Researcher: The target is a serine hydrolase domain-containing protein from the leotiomyceta fungi, possibly just one domain of it. The site is mostly helical, with adjoining loops, and mixes aromatic and charged side chains.

Target sequence: MRFLCLHGKGTSAAIFKTQTATFRYKLDDSITFEFVDGLFPSEPAPDVSYFYAPPYYAWWEGNNTPASVRTSHTWLLSKLARDGPYDGVLLFSQGCSVIASFLLYHQATNPTSPPPFKVAIFICGGIPLPILEDLGANVSQKAHDWDQKTRVLLREKNTDAVAILSAGHDRWGSSAKDDTAEKAESNDPGAIMNNPHDVFGLDTTQFSEQSKIQIPTVHIYGAKDPRRPASLQLACLCRAEVRKTYDHGGGHDIPRRKDISEAIAELVGWSVKMAEGDEGI

Starting minibinder, 66 residues: SLEKVIELLEIVEAMTERIAEQIEFIIEIAESGKASKNELLEKVEKLAQLIEIKGKAVQKVIDELK

The two are predicted to dock like this:
Amino acid sequence: MRFLCLHGKGTSAAIFKTQTATFRYKLDDSITFEFVDGLFPSEPAPDVSYFYAPPYYAWWEGNNTPASVRTSHTWLLSKLARDGPYDGVLLFSQGCSVIASFLLYHQATNPTSPPPFKVAIFICGGIPLPILEDLGANVSQKAHDWDQKTRVLLREKNTDAVAILSAGHDRWGSSAKDDTAEKAESNDPGAIMNNPHDVFGLDTTQFSEQSKIQIPTVHIYGAKDPRRPASLQLACLCRAEVRKTYDHGGGHDIPRRKDISEAIAELVGWSVKMAEGDEGI
Amino acid sequence: SLEKVIELLEIVEAMTERIAEQIEFIIEIAESGKASKNELLEKVEKLAQLIEIKGKAVQKVIDELK
Repeated sequence: MRFLCLHGKGTSAAIFKTQTATFRYKLDDSITFEFVDGLFPSEPAPDVSYFYAPPYYAWWEGNNTPASVRTSHTWLLSKLARDGPYDGVLLFSQGCSVIASFLLYHQATNPTSPPPFKVAIFICGGIPLPILEDLGANVSQKAHDWDQKTRVLLREKNTDAVAILSAGHDRWGSSAKDDTAEKAESNDPGAIMNNPHDVFGLDTTQFSEQSKIQIPTVHIYGAKDPRRPASLQLACLCRAEVRKTYDHGGGHDIPRRKDISEAIAELVGWSVKMAEGDEGI
Repeated sequence: SLEKVIELLEIVEAMTERIAEQIEFIIEIAESGKASKNELLEKVEKLAQLIEIKGKAVQKVIDELK
């Protein structure tokens, strides 16, 4: 089983390899991971320069317009032709956006052709709303407001300590979590995803089952991650019958504690089993 | 300023969590009996780096309070 691994904006292949080491160690050696650097130099993600030396990369330049995102898809097609096939993908943040958007475009334009991946593991990431609009979805102002608010919260986690104290929470997601969960009084993903007309402003009923991502998916996110709404929106665009979710309880990160690493390794093992079962059919 | 001090202390807190996680990982791979000495050394060197970063952050807190 070969996994292609795409890191988040402002990190790198080397950083993502380090971030995933604790759960990868628990896996059978037959499961391999290829870590690749993004296409463009980038400023480091918040706090990354404290933990990791440069260089840092991103998957596109500028804003997440369809044209910018498609530059990553052009690269992906070349990567697959040169070094493929891959069985699955392991993805963090912006890396999730590369593959999720690719798979949605694939489903819209080639619905009878199998996509180039059998499984996807999404960690702390979602689909850019402009991509959904390009696919013909009506994206409410409420959804845009949630997206803007949560991007600001993520980017400003190194914000003025006075602002953090006024919110009454630490910067690693207590304040962001409170903001994103306030209206539901519940952080239960099942309750949120069972309201298909309003997943943080996104009406998921406008996506037919056939237009969703069809391969088995794993969705790993943190209760304290300001971008948790984007992760849940992405999960709703994936086929529910072959979808698993896991809340690691942390922020926009991959916690390395033994209990969390065991849970993630089990989910990777499940995805491998699903990929092998699809081949047997 | 106190805002900067609080920011630095939050980094110290995050480093402390990462150090604890790294120690747990080193113990796990050592107990497995499957890790080479070079693998263990690499993980311990990462631990030393994390400890150094935490020490630098604490020193910045001291400097800010002067």

Modeller: The structures and binding outcomes discussed here all come from computational prediction, and none is measured.

Researcher: In the binder's first helix, F25 rests against target A21, T22 and Y25. What does the substitution F25Y do?

Modeller: Predicted binding is far weaker, so the start remains the working design. The variant cannot be placed reliably on the target, leaving no contacts to interpret. Perhaps this patch cannot accommodate the added hydroxyl.

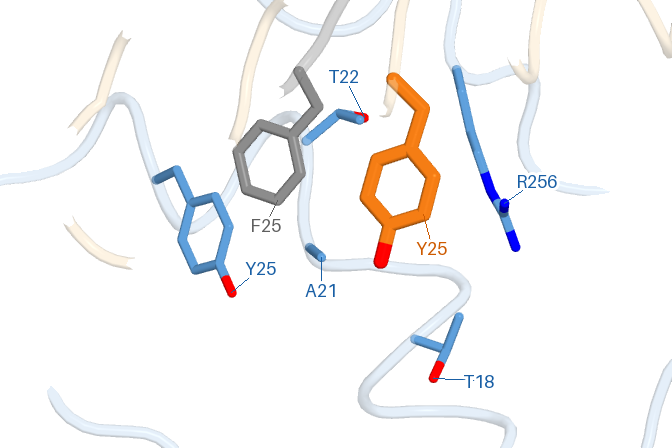
F25Y beside target A21, T22 and Y25, with the old side chain gray, the new one orange and target residues blue. These views use one predicted model apiece and draw its polar contacts as dashes; some don't hold up in repeat predictions, and the text doesn't count them.

Researcher: Binder K46, in the second helix, hydrogen-bonds to the backbone of target F51. What about K46R?

Modeller: It is predicted to be neutral and is not kept. Arginine preserves that bond and adds contact with target Y52, but one long, positive side chain apparently serves much like the other.

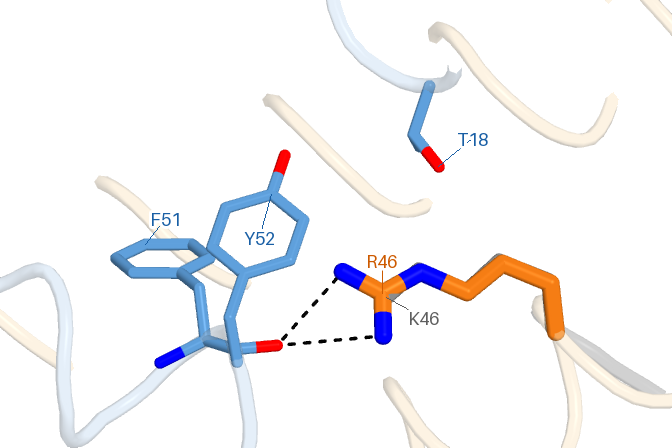
K46R with target T18, F51 and Y52.

Researcher: In the first helix, binder E13 has no lasting contact, while M15 lies against target F51. How does E13R+M15Q fare?

Modeller: It ranks higher and becomes the working design. R13 still has no steady partner, whereas Q15 keeps the contact with target F51 and hydrogen-bonds to the backbone of target Y50. The binder shifts: its E21 and E24 lose contacts along target R256 to K258, while its Q22 bonds to target R256 and its E42 pairs with target K17. Glutamine's amide plausibly helps, though neither substitution is tested alone.

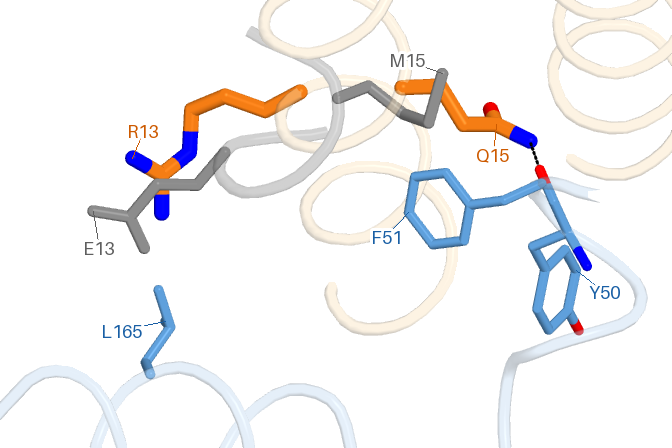
E13R+M15Q with target Y50, F51 and L165.

Researcher: Binder K43, in the second helix, only grazes target A21. What happens with K43E?

Modeller: Predicted affinity is far higher, and the substitution is carried forward. E43 lies against target Y25, which hardly explains so large a gain. Swapping positive charge for negative may suit a target stretch bearing K17, R24 and K26.

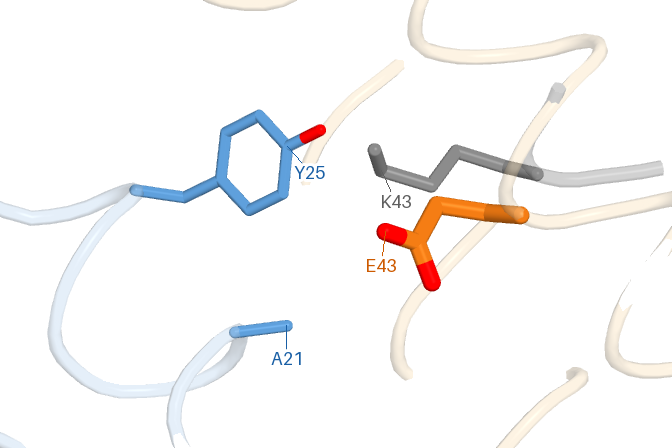
K43E with target A21 and Y25.

Researcher: Binder loop residue K34 brushes target Y25, and second-helix E42 forms a salt bridge with target K17. And K34D+E42F?

Modeller: The pair is predicted to be deleterious and is dropped. D34 remains peripheral, and F42 touches target K17 without complementing its charge. Binder E28 also loses its salt bridge to target K26. Losing these pairings is a likely cost, but the blame cannot be divided.

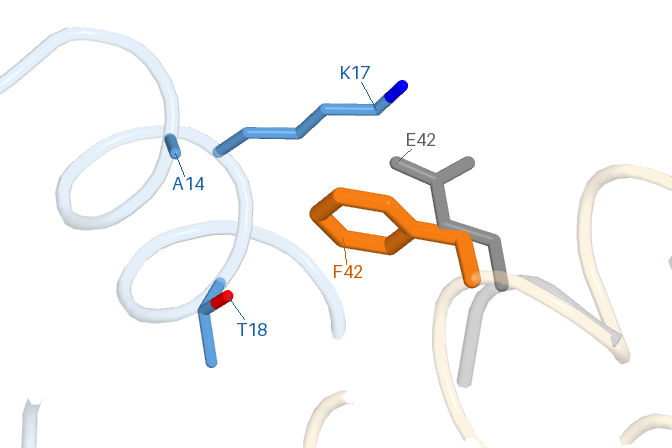
E42F with target A14, K17 and T18.

Researcher: Binder R13 and second-helix A57 lack steady contacts, while I53, a turn before A57, meets target F51 and Y52. What of R13L+I53M+A57T?

Modeller: Predicted binding is stronger, and all three join the working design. L13 reaches target L165 and W172, M53 spreads along target Y50 to A53, and T57 meets target Y50. Binder A14 also gains target A161 and I164, and binder T16 gains target W172. The set probably helps by covering more nonpolar surface.

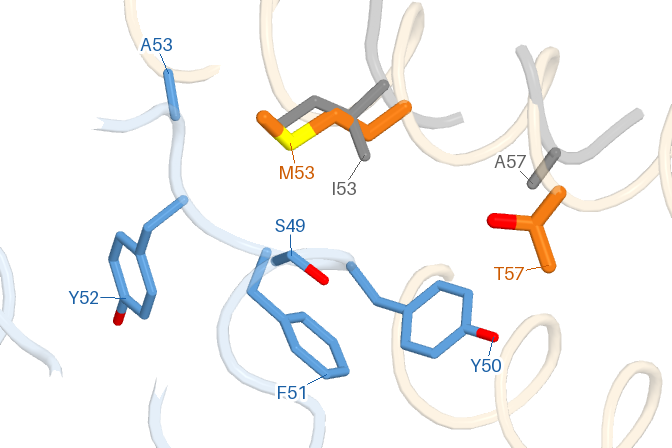
I53M+A57T with target S49 through A53.

Researcher: Binder F25 still sits on target A21, T22 and Y25. How does F25T compare?

Modeller: It ranks far lower, so phenylalanine stays. Threonine reaches only target T22, and binder L13 loses target W172. Taken with the tyrosine trial, this suggests the patch needs a large side chain without a polar tip.

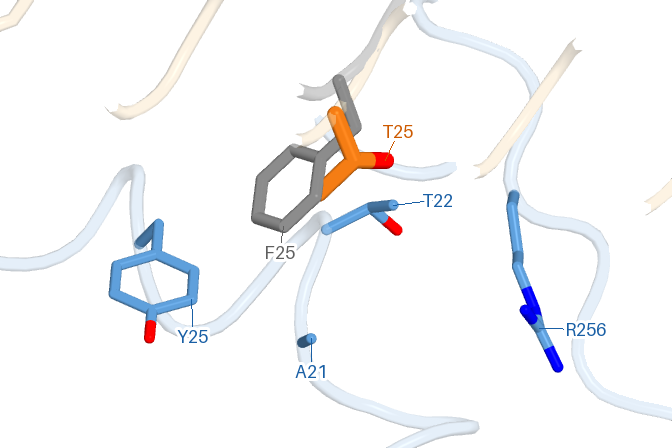
F25T with target A21, T22 and Y25.

Researcher: Binder Q15 engages target Y50 and F51. One turn along, R18 touches target F51, I164 and the like-charged R256, and pairs with target D253. What does Q15Y+R18W give?

Modeller: Much lower predicted affinity, and neither is kept. Y15 retains glutamine's contacts. W18 touches target F51, Y52 and R256 but loses I164 and D253, and binder E17 loses its salt bridge to target R171. Two bulky rings may crowd the interface, though either could be responsible.

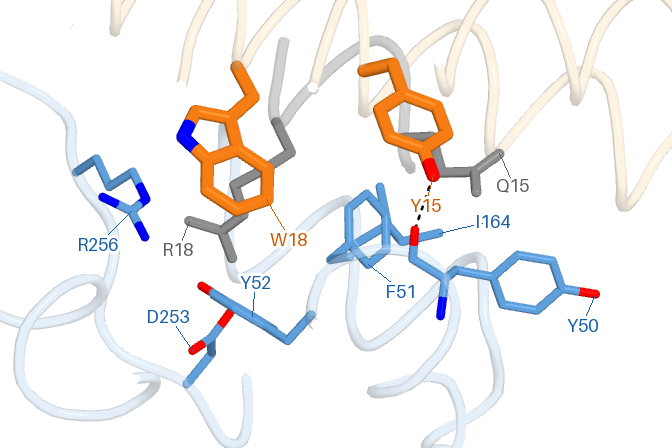
Q15Y+R18W with target Y50, F51, Y52, I164, D253 and R256.

Researcher: Besides that salt bridge, first-helix E17 contacts target I164, G168 and W172, hydrogen-bonding to the last. What about E17K?

Modeller: The ranking is about the same, and E17 stays. Lysine finds no steady partner, and binder L13 and A14 lose contacts too. These losses leave the neutral result unexplained, but suggest glutamate's interactions are dispensable.

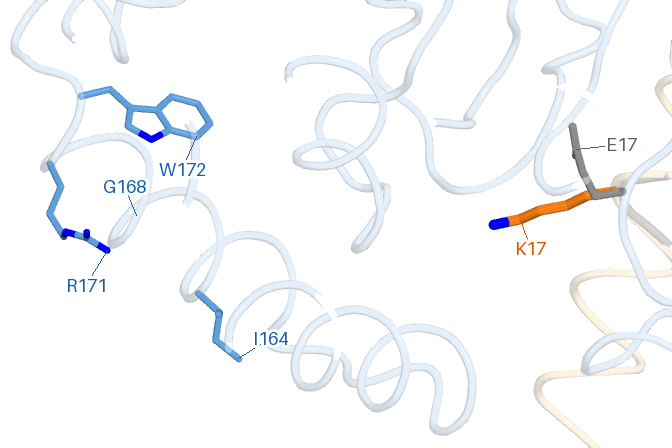
E17K with target I164, G168, R171 and W172.

Researcher: With binder E17 paired to target R171, and binder R18 to target D253, how does E17P+R18E do?

Modeller: It is predicted to be strongly deleterious and is set aside. P17 makes no lasting contact, while E18 keeps target F51 and forms a salt bridge with target R256. Proline may distort the helix, but this trial cannot separate that from the charge reversal.

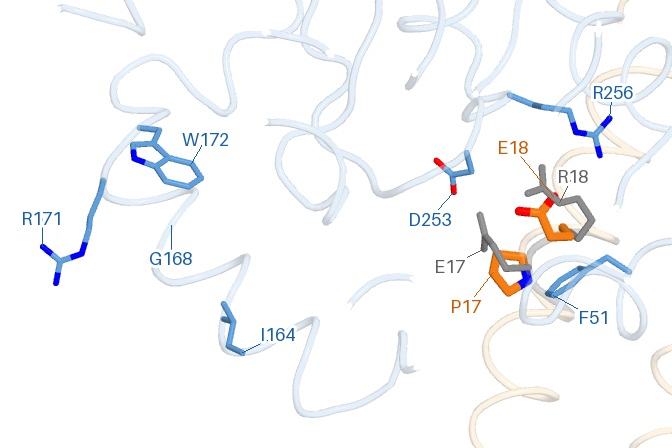
E17P+R18E with target F51, R171, W172, D253 and R256.

Researcher: Binder L8, in the first helix, skims target Y50, and binder loop residue A35 skims target Y25. And L8F+A35I?

Modeller: Predicted binding is essentially unchanged, so the working design stands. F8 still only skims target Y50, and I35 has no consistent contact. Both positions seem too peripheral to matter much.

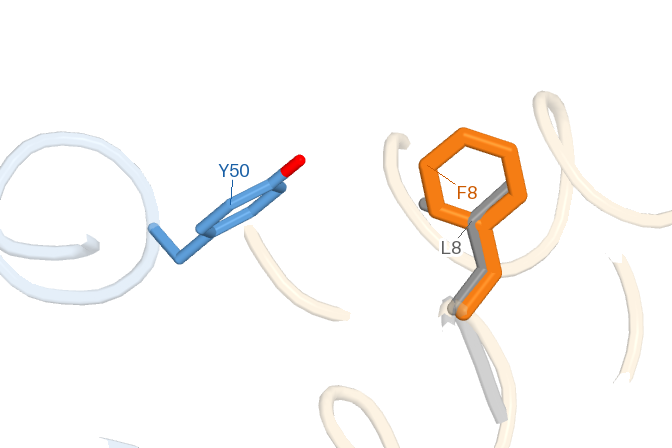
L8F with target Y50.

Researcher: What about E17P alone, replacing the glutamate that meets target I164, G168, R171 and W172?

Modeller: It ranks far lower and is discarded. Proline scarcely reaches target R171, and binder L13 and A14 lose packing. Since lysine also gives up glutamate's contacts without penalty, the likely cause is the backbone: proline lacks the amide hydrogen that helical bonding needs. This could also account for the E17P+R18E result, leaving R18E unresolved.

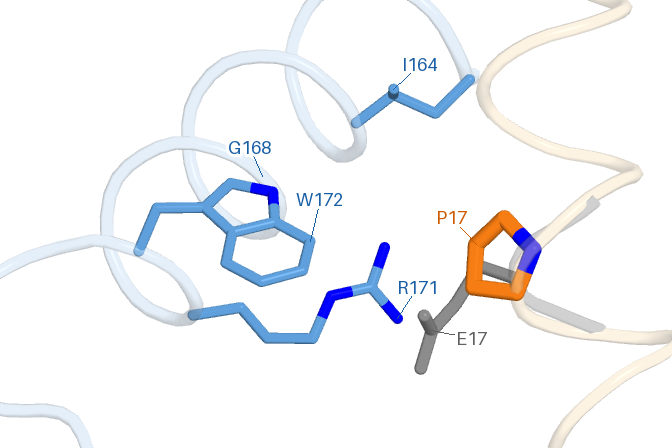
E17P with target I164, G168, R171 and W172.

Researcher: Binder K46 now touches and hydrogen-bonds to target T18. What does K46Y do?

Modeller: It is predicted to be beneficial and enters the working design. Tyrosine lies against target T18 and Y52 and bonds to the backbone of target F51, while binder E39 and E43 settle against target Y25. Arginine makes similar contacts in the earlier background without benefit, so the rigid ring may fill this space better.

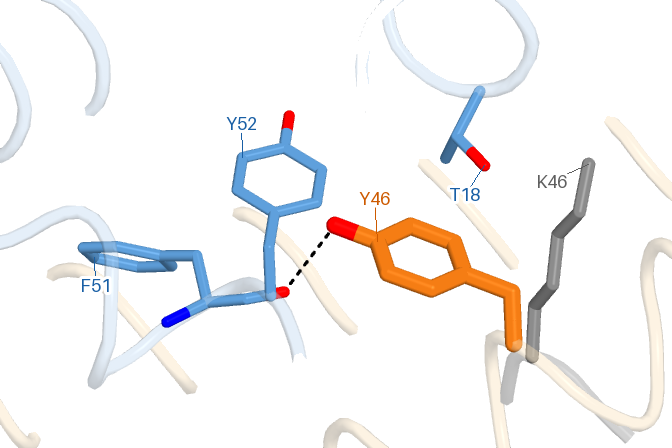
K46Y with target T18, F51 and Y52.

Researcher: Binder Y46 holds those contacts, and first-helix T16 leans on target W172. How does T16F+Y46M fare?

Modeller: Predicted affinity is lower, so neither is adopted. F16 has no steady contact. M46 keeps target T18 and Y52 but loses the backbone hydrogen bond, and binder E43 leaves target Y25. Either substitution could explain the decline.

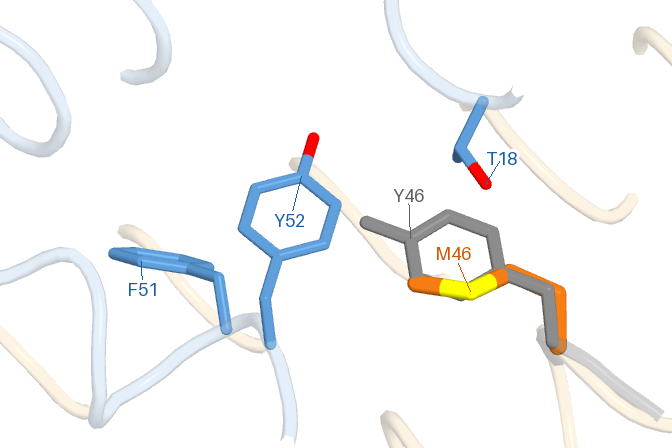
Y46M with target T18, F51 and Y52.

Researcher: Which design ranks highest overall?

Modeller: The one carrying E13L+M15Q+K43E+K46Y+I53M+A57T relative to the start. Its predicted binding is far stronger, and its interface is modelled with confidence.

Final sequence: SLEKVIELLEIVLAQTERIAEQIEFIIEIAESGKASKNELLEEVEYLAQLIEMKGKTVQKVIDELK

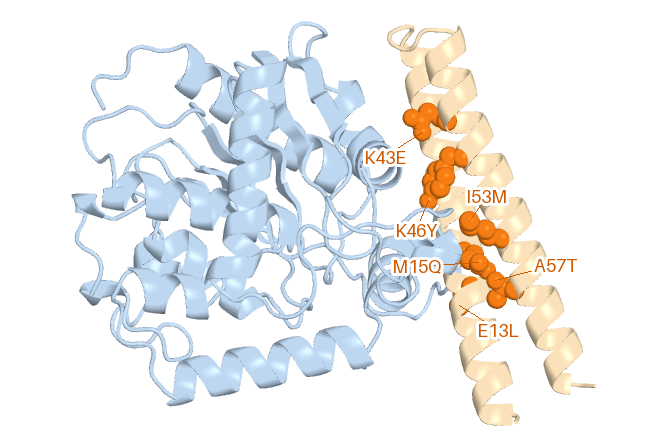
The final complex, with the target pale blue, the binder pale orange and side chains differing from the start as orange spheres.

Researcher: What does this target want from a binder?

Modeller: The predictions favor phenylalanine at binder position 25, against target A21, T22 and Y25. Around it they favor glutamates, most clearly at 43, and probably at 28 and 42, facing target K26 and K17.

Along target Y50 to A53, they favor packing combined with hydrogen bonds to the backbone, supplied by binder Y46 and probably Q15, with R18 alongside. Binder M53 and T57 on that stretch, and L13 against target L165 and W172, are supported as a group.

They disfavor tyrosine or threonine at binder position 25, proline at 17, and the combinations Q15Y+R18W, K34D+E42F and T16F+Y46M. At binder position 17, an intact helix appears to matter more than charge.